# Side-chain replacements in a minibinder against the Obg OCT domain

The target was the OCT domain of the GTPase Obg from Rubrobacter xylanophilus.

Target sequence: VFRPSWRGLRVERENGAYVVSGREVERLALKTDWDNPEGVEHFQRELERRGVMGALRRAGAGEGDEVRIGDVSFEFR

Starting binder sequence: MNLNNQEAIELLERLARKYFAEAAILRRQRQALHRQYEAGGYTDPAAAVRLRELLRASTRAQQAALEAFRELRRHRAQQ

Predicted starting complex, target first:
């Protein structure tokens, strides 16, 4: 059984970035220890597992595009 | 250069730490510039270019750190 996507997840285009919003994804970004490689790796796995990366792809995100979640930004891969 | 497993582990630890620290510095610099850009109404084209450059650099440093960390795990698993 696949884990369900977070409800309320949205992907919007804003000022050349893909802005991802939703209570659960924003909370994950806030609680992630960005100075710990294991924490960052967990964040990446959760984005994929919860369908965030799929939602970004469906919205048109490609390699090198900016993704913003709360105060965190990274390049889409 | 031929590295034994322990020497490889030590090198990878240094590389992962170096790149992760670099990514954090660049992320903080980008956050500060983004606040200035936002306060200015998103109108300064030089800031927009610099923000994209900082994002690219910080993402690449983070990728290098995570790649080094993954390789480190493989070497540790061989012991």
């Amino acid at each position: 059984v696949f884990r369900p996507s977070w409800r309320g997840l949205r992907v919007e285009r804003e000022n050349g970035a893909y802005v991802v919003s939703g209570r659960e994804v924003e909370r994950l970004a806030l609680k992630t220890d960005w100075d710990n490689p294991e924490g960052v790796e967990h964040f990446q796995r959760e984005l994929e597992r919860r369908g965030v990366m799929g939602a970004l792809r469906r919205a048109g995100a490609g390699e090198g595009d900016e993704v913003r979640i709360g105060d965190v930004s990274f390049e889409f891969r | 250069m031929n590295l034994n497993n322990q020497e490889a582990i030590e090198l990878l630890e240094r590389l992962a730490r170096k790149y992760f620290a670099e990514a954090a510095i660049l992320r903080r610099q980008r956050q500060a510039l983004h606040r200035q850009y936002e306060a200015g109404g998103y109108t300064d084209p030089a800031a927009a270019v610099r923000l994209r450059e900082l994002l690219r650099a910080s993402t690449r440093a983070q990728q290098a750190a995570l790649e080094a960390f993954r390789e480190l795990r493989r070497h540790r698993a061989q012991q």

The target site included a loop (W34, D35, N36), the adjoining helix (P37, E38, V40, E41), and strand residues (E66, R68, S73, F74, E75), with R77 in a nearby loop. The binder faced this largely acidic surface with two helices. All structures here were modeled, so every effect on binding is a prediction rather than a measurement.

Each candidate was built on the running best, initially the starting binder, and compared with it.

## F69→M

As a result of F69→M, predicted affinity held. On the binder's second helix, phenylalanine had rested against target P37 and E38. Methionine, also hydrophobic, kept both contacts and reached target E41. The running best retained F69.

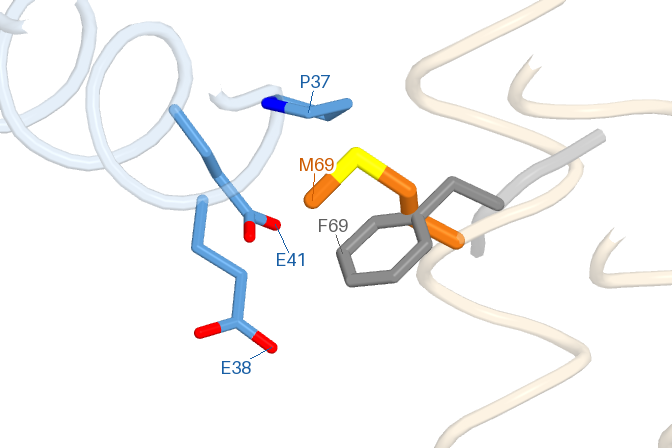
F69→M beside target P37, E38 and E41, with the old side chain gray, the new one orange and target residues blue. Only one of the repeated predictions is pictured each time, with dashes for its possible hydrogen bonds; the text counts only contacts that most of the models share.

## F69→K

The F69→K variant was predicted to leave the binder less able to bind. It could not be placed reliably on the target, so its contacts were unknown. Since methionine was tolerated, this position probably prefers a nonpolar partner for target P37, despite the acids nearby. F69 stayed.

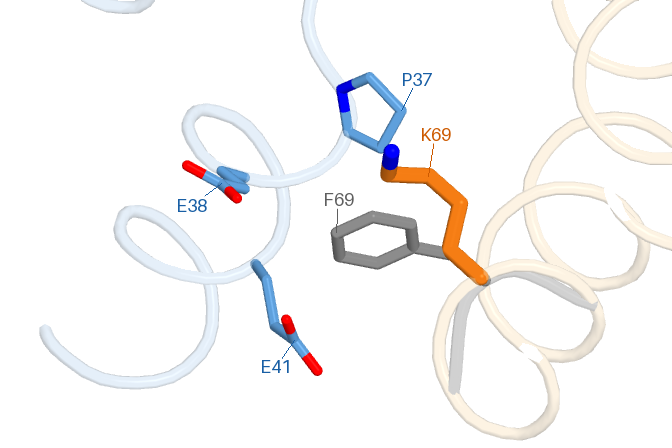
F69→K laid onto the earlier design's pose, with target P37, E38 and E41.

## R73→K

Consider R73→K, which helped predicted binding. Both side chains formed a salt bridge from the second helix to target E41, while binder Q63 lost its hydrogen bond to target R77. These contacts did not explain the gain. The candidate became the running best.

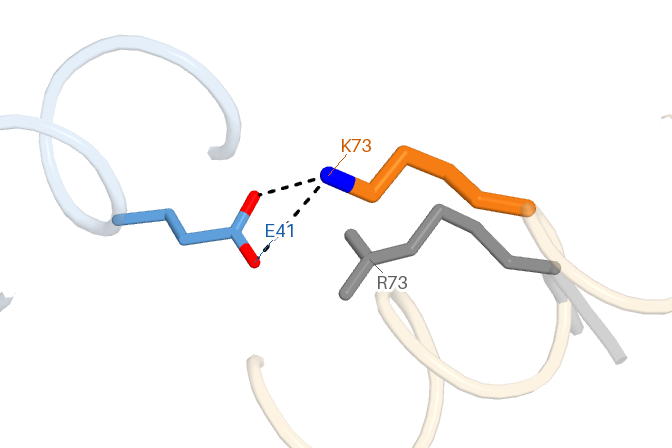
R73→K beside target E41.

## R56→K

For R56→K, computed binding was on par with that of the running best. Arginine, on the second helix, had only grazed target E75, and lysine lay more fully against it. The replacement preserved the positive charge and was not kept.

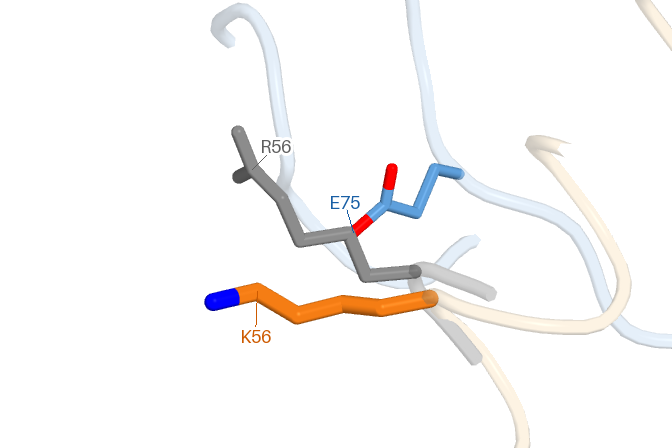
R56→K beside target E75.

## T59→E

With T59→E, expected affinity stayed level. Glutamate preserved this second-helix position's hydrogen bond to the backbone of target E75, touched F74 and formed a salt bridge with R77. It also brought negative charge close to target E75, so attraction and repulsion may have canceled. T59 remained.

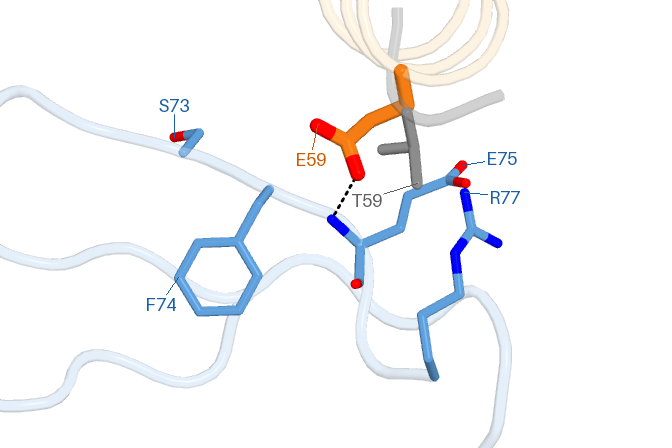
T59→E with target S73, F74, E75 and R77.

## R56→V

The R56→V variant was predicted to bind just as well. Valine, like arginine, only brushed target E75, suggesting that positive charge at binder position 56 contributed little at this stage. The running best was unchanged.

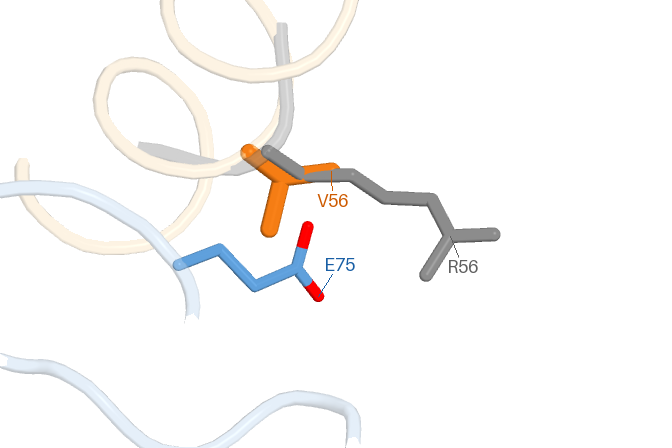
R56→V beside target E75.

## R27→F

Next came R27→F, which hurt modeled binding. Arginine, on the first helix, had lightly touched target W34 and D35, and the variant gave no trustworthy bound arrangement. A positive side chain may suit the neighborhood of that aspartate better than an aromatic ring does. R27 was retained.

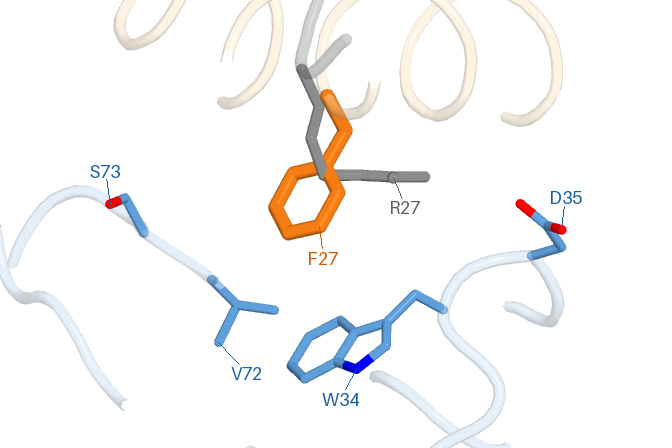
R27→F with target W34, D35, V72 and S73.

## Q63→W

For Q63→W, predicted binding matched that of the running best. Glutamine, on the second helix, had scarcely reached target R77, whereas tryptophan lay against it. Aromatic rings often pair well with arginine, but the added contact brought no clear benefit, and Q63 stayed.

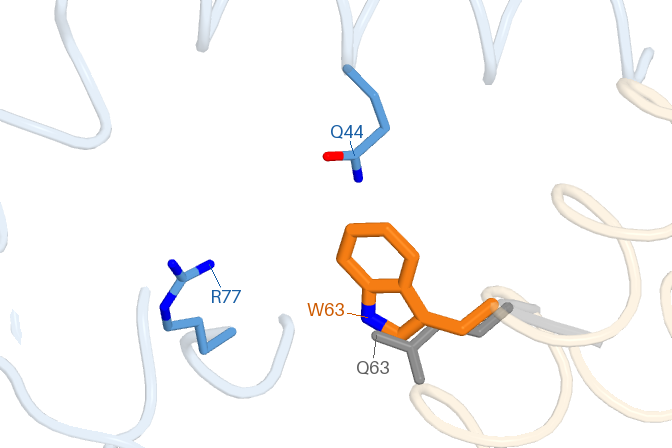
Q63→W with target Q44 and R77.

## R60→D

As a result of R60→D, predicted affinity rose greatly. Arginine at this second-helix position had made no lasting target contact, while aspartate formed a salt bridge with target R77. Binder T59 also came against R77, and binder Q63 regained its hydrogen bond to it. Reversing the charge probably turned an unfavorable neighbor of that arginine into a partner. The replacement was carried forward.

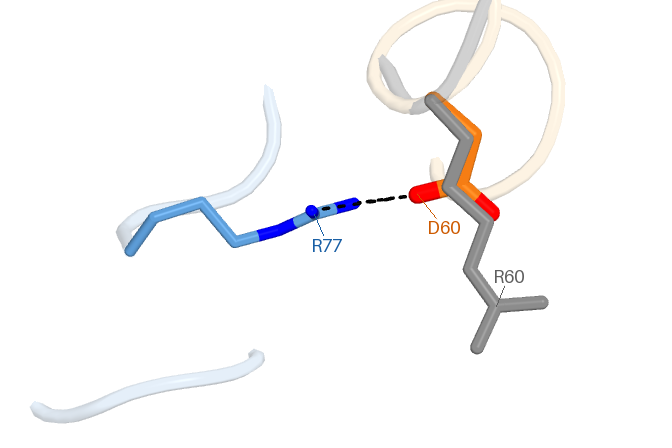
R60→D beside target R77.

## D60→Y

The D60→Y variant was expected to leave the binder far less able to bind. Tyrosine found no stable partner, the salt bridge to target R77 disappeared, and binder T59 lost contact with that arginine too. This supported the inference that negative charge mattered here. D60 stayed.

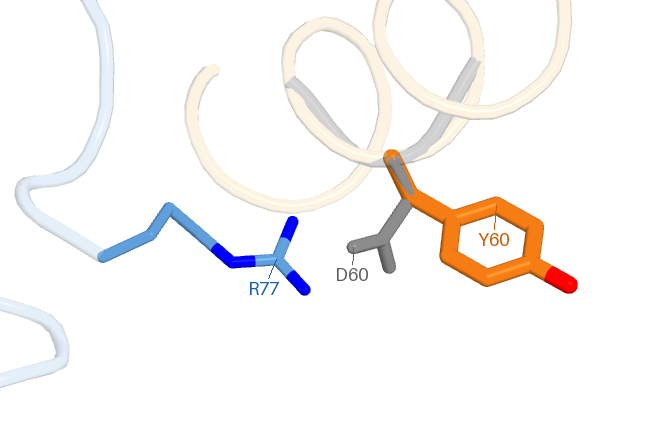
D60→Y beside target R77.

## F20→M

Take F20→M, which improved computed binding. From the first helix, phenylalanine had touched target W34, D35, N36, P37 and V40. Methionine kept only D35, N36 and P37, but binder L66 gained contact with target P37, and binder F69 with target E41. Removing the rigid ring may have let the second helix settle more comfortably. This became the running best.

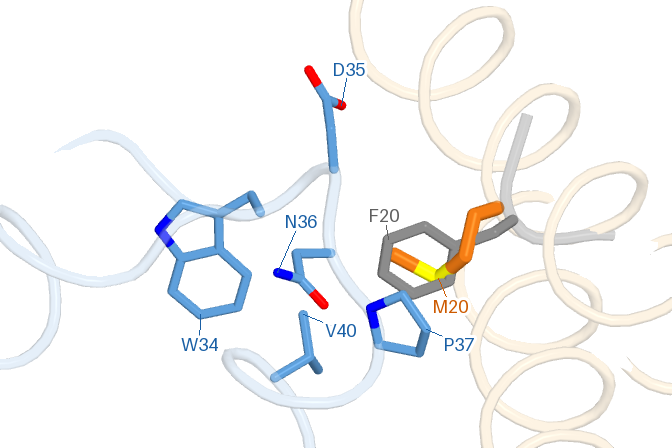
F20→M with target W34, D35, N36, P37 and V40.

## K73→I

For K73→I, modeled binding was comparable to that of the running best. Lysine had paired with target E41 but also sat near the positive target R45, and isoleucine engaged neither. Losing an attraction and a repulsion together may have balanced out. K73 remained.

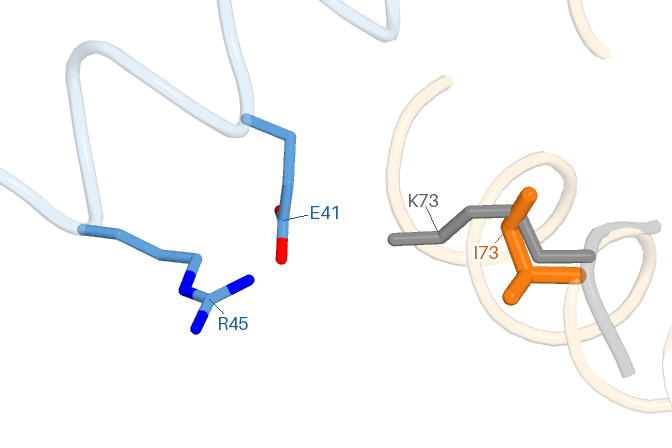
K73→I with target E41 and R45.

## A16→V + R30→H

As a result of A16→V + R30→H, predicted affinity increased. Both positions lay on the first helix. Valine just reached target P37, where alanine had made no persistent contact. Histidine gave up arginine's salt bridge to target E66 and only skimmed E66, R68 and S73.

Elsewhere, binder R27 settled against target W34, binder Q31 hydrogen-bonded to the backbone of target D71, and binder H34 hydrogen-bonded to target R68. The helix may have fitted better overall, but neither replacement could be credited alone. Both were carried forward.

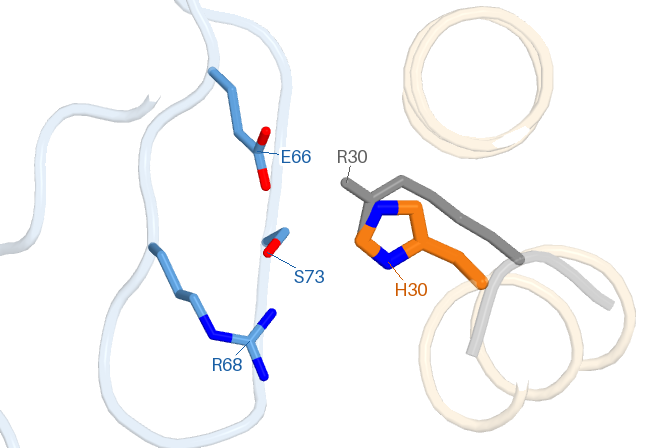
R30→H with target E66, R68 and S73.

## M20→S

The M20→S variant was predicted to be equally able to bind. Serine traded methionine's contacts for a light touch on target D35 and P37, while binder R70 gained a salt bridge to target E41 and a hydrogen bond to Q44. The earlier gain at position 20 may therefore have owed more to removing phenylalanine than to adding methionine. M20 stayed.

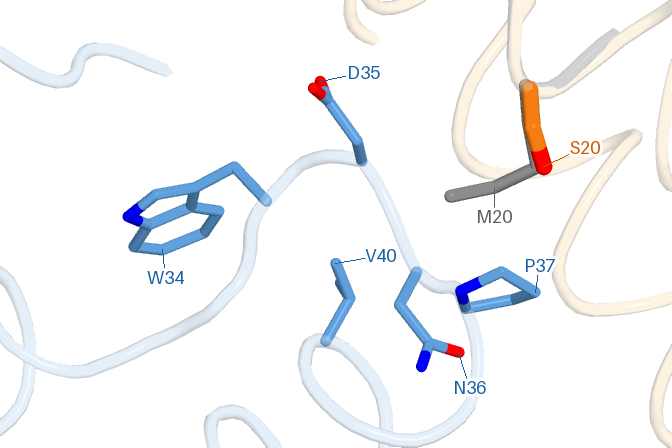
M20→S with target W34, D35, N36, P37 and V40.

## H30→S

Then came H30→S, which made no clear difference to expected binding. Serine lost histidine's faint contacts with target E66, R68 and S73, suggesting that they contributed little. The running best kept H30.

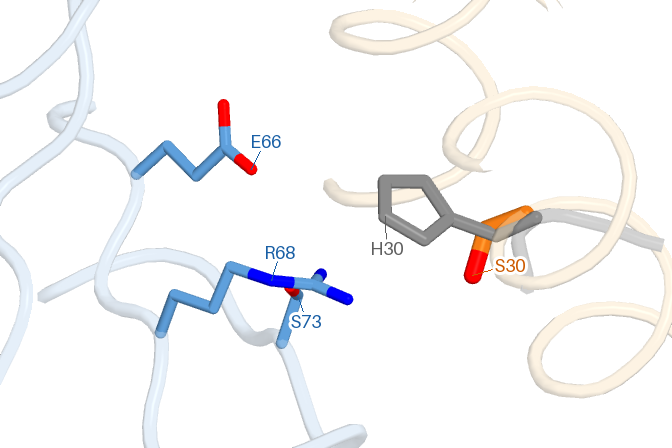
H30→S with target E66, R68 and S73.

## R70→F

For R70→F, computed binding was level with that of the running best. By now this second-helix arginine only grazed target E41, and phenylalanine made no consistent contact, so there was apparently little to lose. R70 remained.

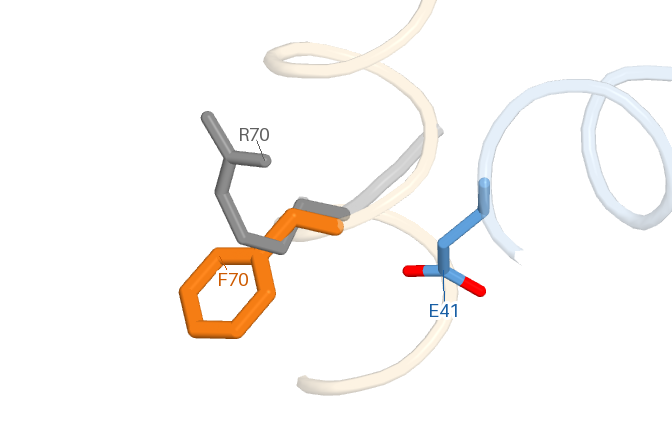
R70→F beside target E41.

## L55→Y

With L55→Y, predicted affinity fell sharply. Leucine, on the second helix, had nestled against target E66, S73, F74 and E75. Tyrosine kept all but E75, with which binder R56 also lost contact. Hydrogen bonds from binder T59 to the target E75 backbone and from binder H34 to target R68 disappeared as well. The larger ring probably disturbed the fit along the strands, and L55 was retained.

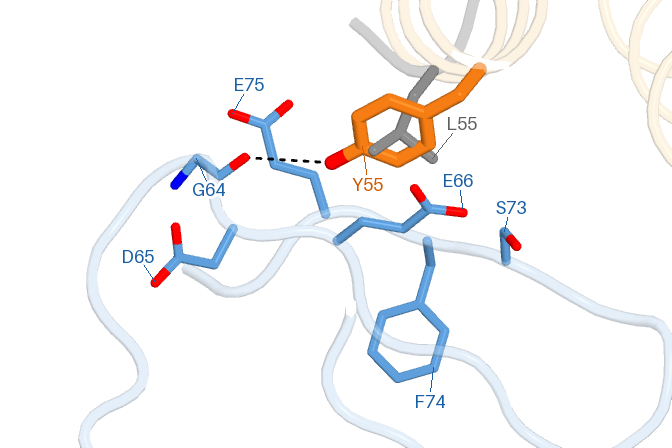
L55→Y with target G64, D65, E66, S73, F74 and E75.

## A16→V + F20→M + R30→H + R60→D + R73→K

The overall best design carried these replacements. It was predicted to bind far better than the starting binder, and its interface was modeled with confidence.

Final binder sequence: MNLNNQEAIELLERLVRKYMAEAAILRRQHQALHRQYEAGGYTDPAAAVRLRELLRASTDAQQAALEAFRELKRHRAQQ

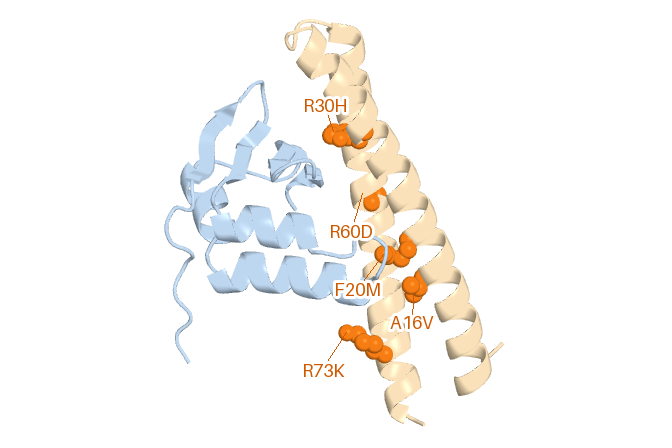
The final complex, with the target pale blue, the binder pale orange and side chains that differ from the start as orange spheres.

## What this target wants from a binder

The predictions most strongly favored aspartate at binder position 60, facing target R77, and a compact hydrophobic leucine at 55, against the strands. Between them, binder T59 hydrogen-bonded to the target backbone. They also favored a nonpolar residue at 69, which joined binder L66 over target P37, and arginine at 27, which in the final model paired with target D35.

At binder position 20, methionine was preferred to phenylalanine, and serine did about as well as methionine. Lysine was preferred to arginine at 73, though its charge appeared dispensable. Binder V16 and H30 were favored as a pair, with serine also tolerated at 30. Positions 56, 59, 63 and 70 accepted the replacements tried without a clear gain.

The predictions argued against arginine or tyrosine at binder position 60, tyrosine at 55, phenylalanine at 27 and lysine at 69. Even on this acidic site, they favored matching each side chain to its immediate neighbors over simply adding positive charge or bulk.